# Notes on Redesigning a Minibinder for a SnoaL-like Protein

The surface that the binder covers is mostly nonpolar, with charges around it. Helix residues Val47, Trp51 and Ala55 and strand residues Ile34, Met43, Trp80, Leu89 and Tyr108 offer greasy or aromatic faces. Arg38, Arg54 and Arg110 add positive charge; Glu82, Glu88 and Asp113 add negative charge. The target is a SnoaL-like protein from Actinomycetota.

Target sequence: MGTGSLAVVDAWLNAVNRRDADALQRLTHTQVQIAGPRGNGIMDRAVLADWLARAGFSADQLRWFCGGDGSVVVEQDARWTEVSSNDELGRACIASRFVIRDGRVASYQRHDDGLRAALTAAGLSTDDEVLDRAHH

The binder is an 88-residue helical minibinder. At the start, its helix 2 and the loop after it supply much of the contact, and helices 3 and 4 add more.

Starting binder: SPRRSFEELRRRAVEAARGKDEDAEREVRRAAKRFLISSPGYFDEEGLREFIRRIESLPEEEREIRDVMLRVAREYLREYLERRRRRR

This is the structural model for those sequences.
Amino acid sequence: MGTGSLAVVDAWLNAVNRRDADALQRLTHTQVQIAGPRGNGIMDRAVLADWLARAGFSADQLRWFCGGDGSVVVEQDARWTEVSSNDELGRACIASRFVIRDGRVASYQRHDDGLRAALTAAGLSTDDEVLDRAHH
Amino acid sequence: SPRRSFEELRRRAVEAARGKDEDAEREVRRAAKRFLISSPGYFDEEGLREFIRRIESLPEEEREIRDVMLRVAREYLREYLERRRRRR
């Protein structure tokens, strides 16, 4: 059971929602794997602070999935707002895929095409859903 | 993948440009902005410059969406560079 990995991802996503760049970076490895324009690569975690400074990304976490290897997938109801103008740029049901190593995010990828793609990429299925979070 | 994501943006921008003219530029701007803020990997200088290069390679018949998307991308690059200077 990857309950520690779930707690790290929960704290990470809450830091995004409250726009806490310091907490976000403390929960992330200094070198983190993120998809970018040149493919999936290792980047400095400071890119996350730059992202928060412009992006008004926030999300309600819907369903949680956890693997034995530190993989976490979260289905999300996401919203995007441009911070400088407060314009809403969109809403979507998406999924985010994480790999947790040593209590910090080592890999983060958002799947705008939804939960199935994220689960497939993580090697997970709906059988890996963590339903216990509904009892908290 | 980043290449597939850019092609999806391009298709959405072309469809937005075919809409009503009074709203077409606004919808192309919104699509480009959403794309750029949707991933941390597009917020550093290298990522923004790569995005600009891809926009510049769009064919002349897509000039209208190209010009709008370039304006958005260059604004974001300028803002990124300014933030970086403040941190130094």
């Amino acid at each position: 059971m990857g309950t520690g990995s779930l707690a790290v991802v929960d704290a990470w996503l809450n830091a995004v929602n409250r726009r806490d760049a310091d907490a976000l970076q403390r929960l992330t490895h200094t070198q983190v794997q993120i998809a970018g324009p040149r493919g999936n690569g290792i980047m400095d975690r400071a890119v996350l602070a730059d992202w928060l400074a412009r992006a008004g990304f926030s999300a309600d976490q819907l369903r949680w999935f956890c693997g034995g290897d530190g993989s976490v997938v979260v289905e999300q109801d996401a919203r995007w707002t441009e911070v400088s103008s407060n314009d809403e740029l969109g809403r979507a049901c998406i999924a985010s895929r994480f790999v947790i190593r040593d209590g910090r995010v080592a890999s983060y990828q958002r799947h705008d095409d939804g939960l199935r793609a994220a689960l497939t990429a993580a090697g997970l299925s709906t059988d890996d859903e963590v339903l216990d979070r509904a009892h908290h | 993948s980043p290449r597939r994501s850019f092609e999806e943006l391009r298709r959405r921008a072309v469809e937005a440009a075919r809409g009503k003219d009074e709203d077409a530029e606004r919808e192309v701007r919104r699509a480009a902005k959403r794309f750029l803020i949707s991933s941390p990997g597009y917020f550093d200088e290298e990522g923004l410059r790569e995005f600009i290069r891809r926009i510049e390679s769009l064919p002349e018949e897509e000039r209208e969406i190209r010009d709008v998307m370039l304006r958005v991308a260059r604004e974001y690059l300028r803002e990124y560079l300014e933030r970086r200077r403040r941190r130094r």

Structures and outcomes alike are computed: each verdict on binding rests on a model's view of the interface, not on a measurement. Each variant is compared with the running best, which at first is the starting design.

## Ser38 to Thr, Tyr76 to Lys

The Ser38 to Thr, Tyr76 to Lys variant should, by prediction, bind the target less tightly than the running best. In the running best, Ser38, at the end of helix 2, hydrogen-bonds to the target's Arg110 through both backbone and side chain. Tyr76, on helix 4, rests against Arg54 and hydrogen-bonds to Glu82. The variant's placement is too uncertain to read new contacts. Lys76 would bring positive charge near Arg54, a plausible cost, but the two edits are not separated. The starting design stays.

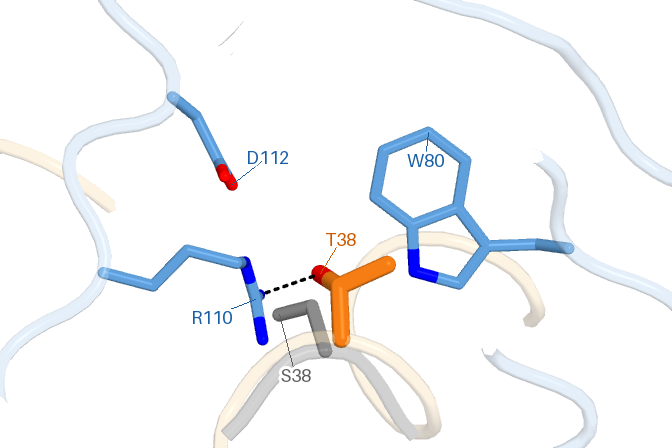
Binder Ser38 to Thr, old side chain gray and new one orange, near the target's Trp80, Arg110 and Asp112 in blue. Each close-up shows one of several predicted models, with close polar atoms joined by dashes; the description keeps to bonds found in a majority of the models.

## Ala13 to Leu, Ser39 to Asp, Pro40 to Phe, Tyr76 to Phe

Carrying these four edits, the complex with the target appears less stable than the running best in the model. Ala13, on helix 1, has no steady target contact. In the loop, Ser39's side chain hydrogen-bonds to the backbone of Ala35, while Pro40 nestles among Ile34, Val47, Leu48, Trp51 and Tyr108. No reliable pose shows what replaces these contacts. Phe76 keeps an aromatic ring but lacks the hydroxyl that could bond to Glu82, which may contribute. The running best is unchanged.

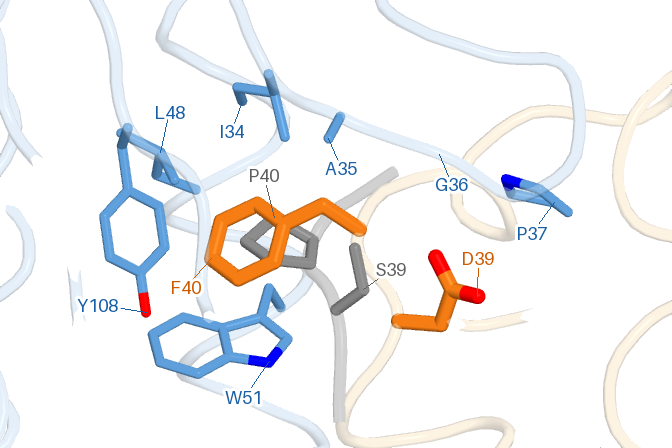
Binder Ser39 to Asp and Pro40 to Phe, beside the target's Ile34, Ala35, Pro37, Trp51 and Tyr108.

## Pro2 to Ser

Note on Pro2 to Ser: predicted binding stays put. Pro2, near the start of helix 1, touches the target's Gly36, Pro37 and Gly39. Ser2 keeps only Pro37, but its side chain gains a hydrogen bond to that residue's backbone. The likely reading is a fair trade, some nonpolar contact for one polar bond. The edit is not carried forward.

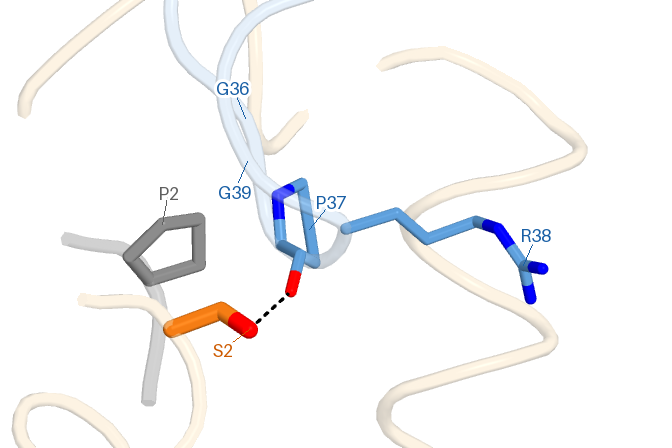
Binder Pro2 to Ser, beside the target's Gly36, Pro37, Arg38 and Gly39.

## Phe43 to Met, Tyr76 to Ser

Relative to the running best, this pair of edits weakened the predicted association with the target. Phe43, in the loop, lies against Asp50, Trp51 and Arg54; Tyr76 meets Arg54 and Glu82 from helix 4. The model gives no dependable picture of the new side chains. Ser76 is probably too small to replace tyrosine's reach, though Met43 may share the blame. The starting design remains the running best.

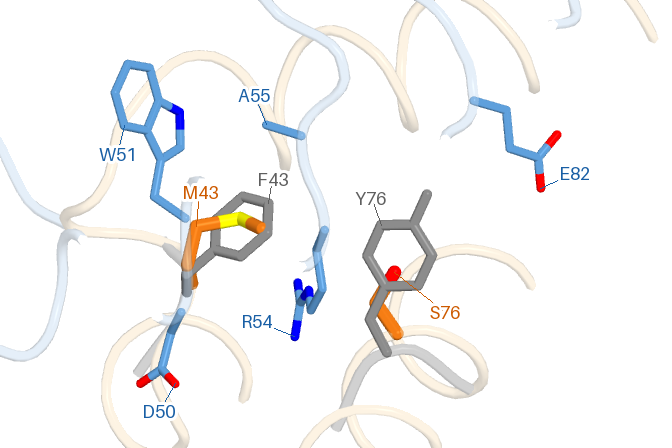
Binder Phe43 to Met and Tyr76 to Ser, beside the target's Asp50, Trp51, Arg54 and Glu82.

## Arg30 to Lys, Tyr76 to Leu

The Arg30 to Lys, Tyr76 to Leu variant should bind the target less tightly than the running best, according to the model. Arg30, on helix 2, lies along Leu89 and hydrogen-bonds through its side chain to the backbone of Glu88. Lysine keeps the positive charge but has fewer groups for hydrogen bonding. Leu76, for its part, cannot hydrogen-bond to Glu82 through its side chain. Either loss could matter, and the uncertain pose does not settle which. Neither edit is kept.

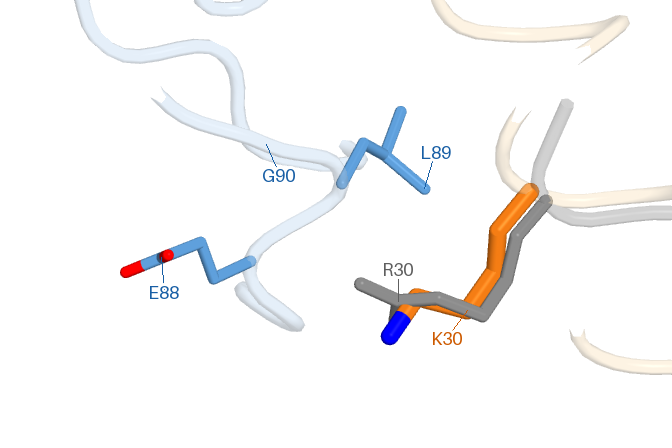
Binder Arg30 to Lys, beside the target's Glu88, Leu89 and Gly90.

## Ile37 to Val, Ser39 to Asp, Phe43 to Leu, Phe51 to Val

Carrying these four edits, the complex with the target appears about as stable as the running best, as modelled. On helix 2, Ile37 gives up a backbone hydrogen bond to Trp51 and contact with Trp80 and Leu89; Val37 touches Arg54 and Ala55. Asp39 loses the side-chain bond to Ala35's backbone but makes a backbone bond to Arg54. Leu43 retains only Arg54, and Val51, on helix 3, newly reaches Pro37. Gains and losses seem to balance, but the effect of each edit stays hidden. The running best does not change.

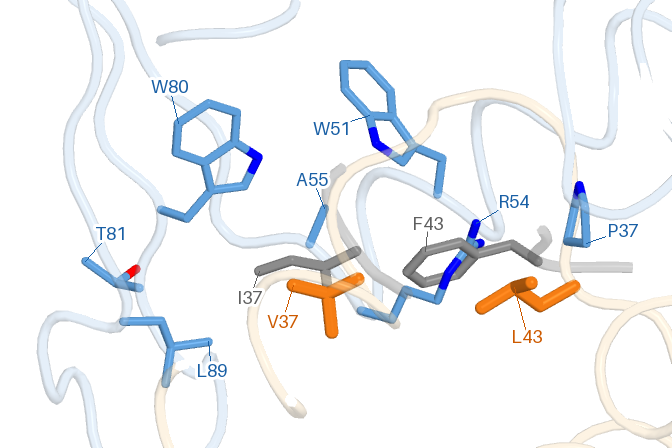
Binder Ile37 to Val and Phe43 to Leu, beside the target's Trp51, Arg54, Ala55, Trp80 and Leu89.

## Arg34 to Glu, Tyr76 to Leu

Note on Arg34 to Glu with Tyr76 to Leu: predicted binding goes down. Arg34, on helix 2, lies against Trp80 and Leu89, and Tyr76 holds its place by Arg54 and Glu82. The variant's pose is again too doubtful to show new contacts. A negative charge is probably a poor partner for the nonpolar Trp80 and Leu89, but the loss of Tyr76 could equally be responsible. The starting design stays in place.

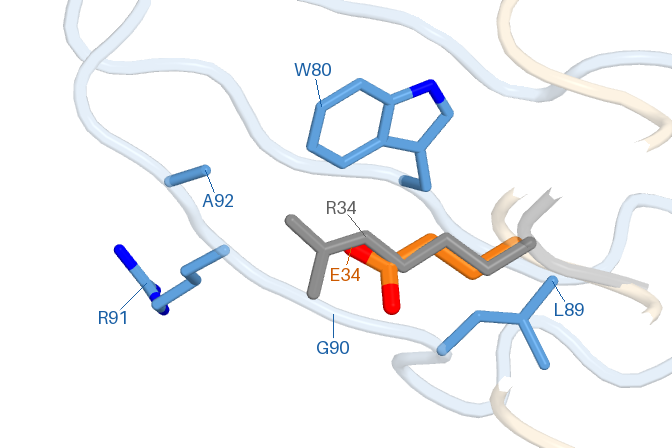
Binder Arg34 to Glu, beside the target's Trp80, Leu89, Gly90 and Arg91.

## Pro2 to Ala, Ser38 to Gly

Relative to the running best, this pair of edits strengthened the predicted association with the target. Ala2 makes only slight contact with Pro37 and Arg38. Gly38 loses the serine side chain's bond to Arg110, yet its backbone now bonds to both Trp51 and Arg110, and Ser39's backbone gains a bond to Arg54. In exchange, Ile37 loses its backbone bond to Trp51 and its contact with Trp80, and Phe43 leaves Asp50. With no side chain, glycine may let the backbone sit closer, though the edits are not isolated. Both are carried forward.

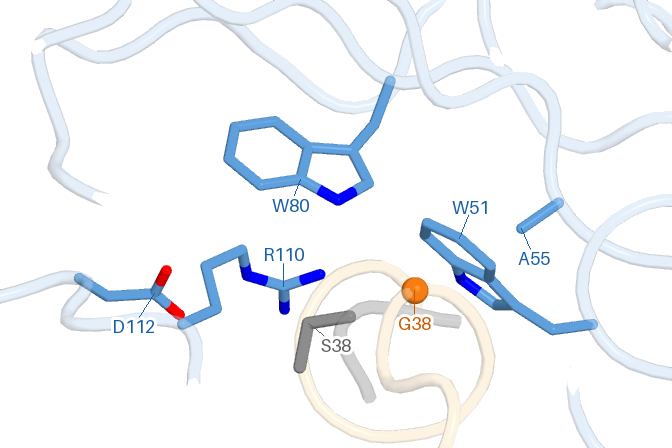
Binder Ser38 to Gly, beside the target's Trp51, Ala55, Trp80 and Arg110.

## Gly38 to Pro, Pro40 to Phe

The Gly38 to Pro, Pro40 to Phe variant should, on the model's verdict, bind the target far less tightly than the running best. Gly38 bonds through its backbone to Trp51 and Arg110; Pro40 sits against Ile34, Trp51 and Tyr108. Proline lacks the backbone N–H, so it has less capacity for such bonds, a likely part of the loss. Phe40 is bulkier and may add to it. The new pose is not trustworthy enough to say more. Gly38 and Pro40 stay.

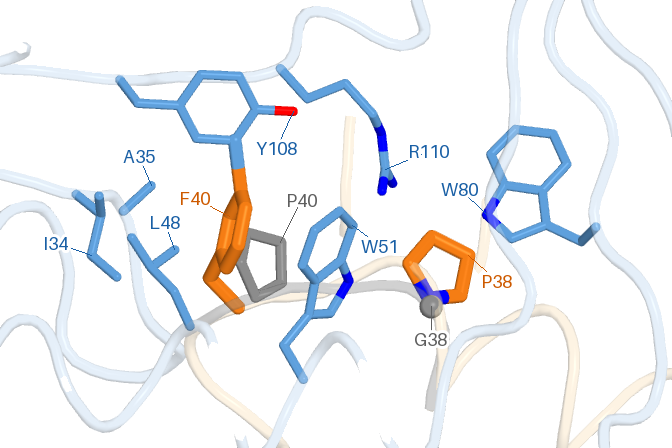
Binder Gly38 to Pro and Pro40 to Phe, beside the target's Ile34, Trp51, Tyr108 and Arg110.

## Tyr42 to Pro, Phe43 to Leu

Carrying Tyr42 to Pro and Phe43 to Leu, the complex with the target appears more stable than the running best, as computed. In the loop, Tyr42 had touched Val47 and Phe43 had touched Pro37. Now Pro42 meets Met43 and makes a backbone hydrogen bond to Arg38, while Leu43 rests on Arg54. On helix 2, Arg30 regains Leu89, Arg34's side chain bonds to Leu89's backbone, and Phe35 reaches Pro37. Two salt bridges disappear: Asp44 with Arg38, and Arg87 with Asp50. Rigid proline may help hold the loop in place, but the edits act together. Both join the running best.

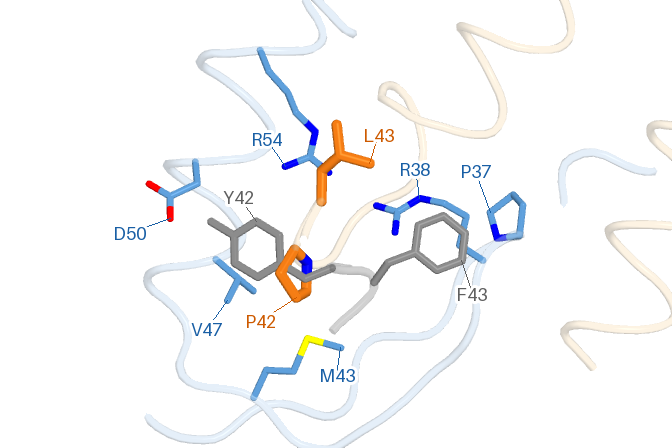
Binder Tyr42 to Pro and Phe43 to Leu, beside the target's Pro37, Arg38, Met43, Val47 and Arg54.

## Gly19 to Arg

Note on Gly19 to Arg: predicted binding goes up. Position 19, at the end of helix 1, has no steady target contact before or after. The one listed change is a loss, Arg12's side-chain bond to the backbone of Asp112, so the contacts do not explain the gain. Replacing flexible glycine may steady the binder itself. Arg19 is carried forward.

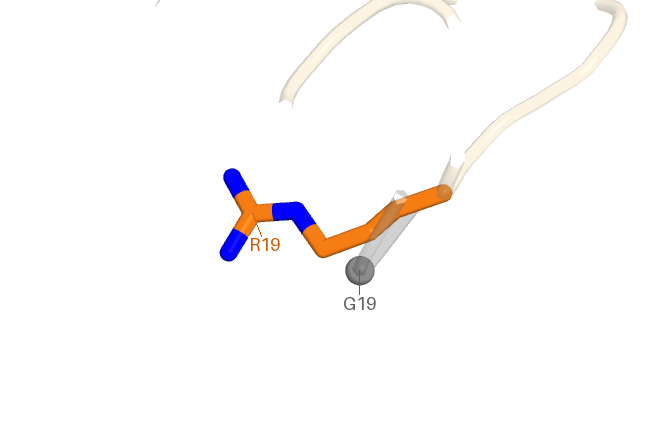
Binder Gly19 to Arg, with no target residue close enough to be drawn.

## Ile37 to Ala

Relative to the running best, Ile37 to Ala weakened the predicted association with the target. Ile37 had lain against Arg54, Glu82 and Leu89. Ala37 keeps the backbone hydrogen bond to Arg54 but loses that side-chain contact, and Pro40 also loses touch with Arg110. The smaller side chain is the likely cause, since this edit stands alone. Ile37 is retained.

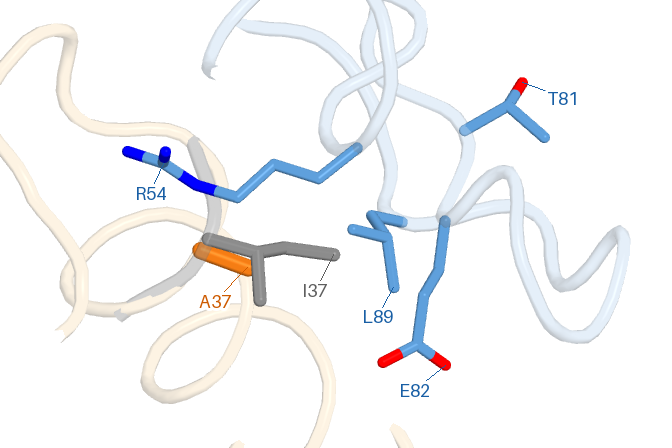
Binder Ile37 to Ala, beside the target's Arg54, Thr81, Glu82 and Leu89.

## Glu8 to Arg, Arg34 to Val, Phe35 to Tyr, Ile37 to Ala

The variant with these four edits should bind the target more tightly than the running best, the model predicts. On helix 1, Glu8 makes only slight contact with Asp113, whereas Arg8 forms a salt bridge with it. On helix 2, Val34 keeps Trp80 and Leu89 but drops a side-chain bond to Arg91's backbone. Tyr35 keeps Pro37 and Arg38 and adds a backbone bond to Arg38. Ala37 again keeps only its backbone bond to Arg54. Opposite charges at Arg8 and Asp113 probably help offset the loss at 37, though no edit is isolated. All four are carried forward.

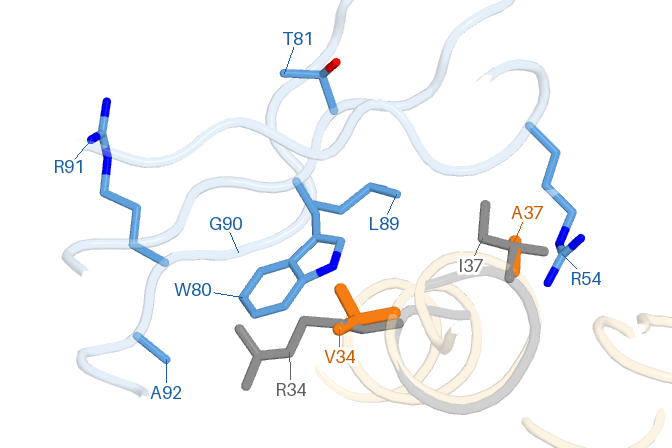
Binder Arg34 to Val and Ile37 to Ala, beside the target's Arg54, Trp80, Leu89 and Arg91.

## Leu36 to Ile

Carrying Leu36 to Ile, the complex with the target appears far less stable than the running best in the prediction. Ile36 keeps its backbone hydrogen bond to Arg38, so the damage shows elsewhere: Ser5 leaves Pro37, Arg30 loses its bond to Glu88's backbone, and Tyr35 loses its backbone bond to Arg38. Ser1's new backbone bond to Asp113 and Phe51's contact with Arg38 do not compensate. Isoleucine's different shape may disturb helix 2. Leu36 stays.

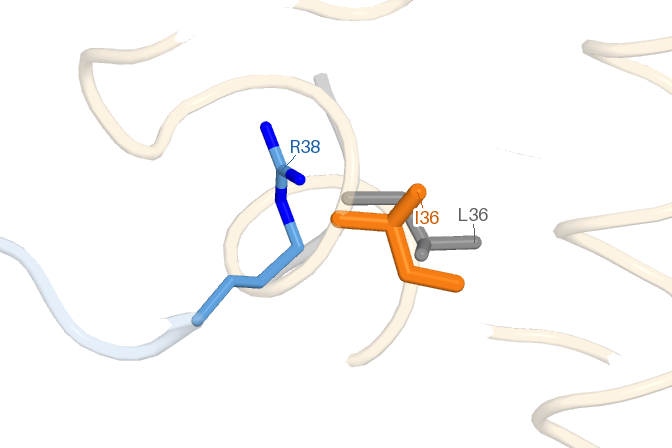
Binder Leu36 to Ile, beside the target's Arg38.

## Lys20 to Gly

Note on Lys20 to Gly: predicted binding goes down by a large margin. Position 20, in the loop between helices 1 and 2, has no steady target contact either way. Gly38 gains a backbone bond to Arg110 while Pro40 loses contact with that residue, too small a change to explain the drop. Glycine's added flexibility may loosen the binder. Lys20 is kept.

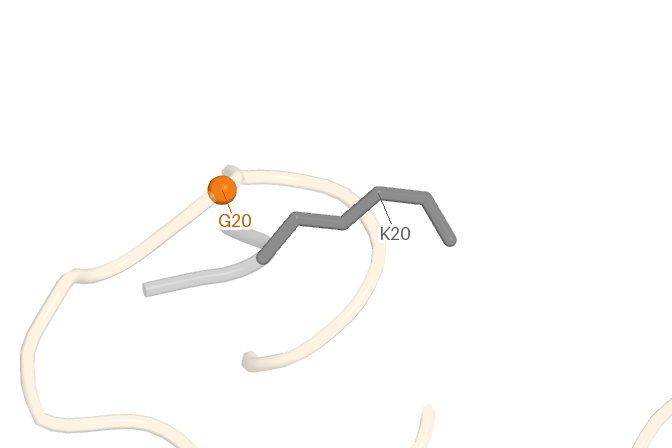
Binder Lys20 to Gly, with the old binder laid onto the new pose and no target residue close enough to be drawn.

## Ala17 to Tyr

Relative to the running best, Ala17 to Tyr did not noticeably alter the predicted association with the target. Position 17, on helix 1, has no steady target contact with either side chain. A larger aromatic group probably gains little where it has no target surface to meet. The edit is not carried forward.

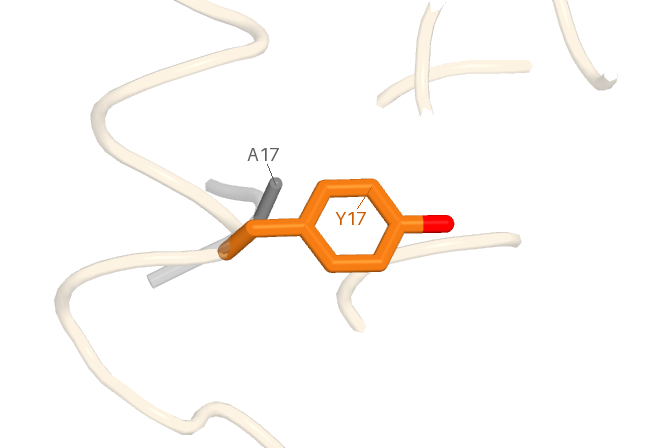
Binder Ala17 to Tyr, with no target residue close enough to be drawn.

## The final design

The overall best is the running best that took in Glu8 to Arg, Arg34 to Val, Phe35 to Tyr and Ile37 to Ala. It also carries Pro2 to Ala, Gly19 to Arg, Ser38 to Gly, Tyr42 to Pro and Phe43 to Leu. It is predicted to bind far better than the starting design, with a confidently modelled interface.

Final binder: SARRSFERLRRRAVEAARRKDEDAEREVRRAAKVYLAGSPGPLDEEGLREFIRRIESLPEEEREIRDVMLRVAREYLREYLERRRRRR

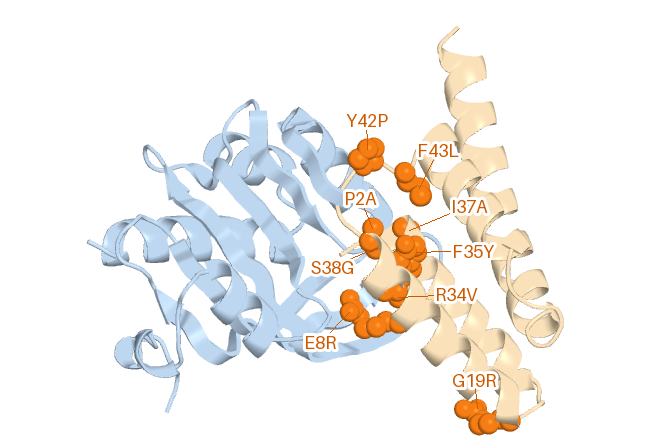
The whole final complex, target pale blue and binder pale orange, with the side chains that differ from the start as orange spheres.

## What this target wants from a binder

The predictions favor an interface carried by helix 2 and the loop after it, with support from helix 1. At position 30, arginine suits the Glu88 backbone and Leu89; lysine is doubtful, having been tried only alongside a change at 76. Lys33 pairs with Glu82 and was never varied. Position 34 faces Trp80 and Leu89, where nonpolar valine belongs to a successful set and glutamate to a failed one. Leu36 is best left alone. At 37, alanine costs predicted binding by itself, though a favorable set can absorb it.

In the loop, the predictions favor glycine at 38 and proline at 40 and 42, with leucine acceptable at 43. Avoid proline at 38 and phenylalanine at 40, keeping in mind that these were never tested alone. On helix 1, arginine at 8 suits the negative Asp113.

Tyr76 calls for care. Every variant that replaced it was predicted to be worse, always with other edits present, and its contacts belong to the starting pose, not the final interface. Finally, look beyond the contacts: near the turn between helices 1 and 2, the predictions favor arginine over glycine at 19 and lysine over glycine at 20, though neither position touches the target.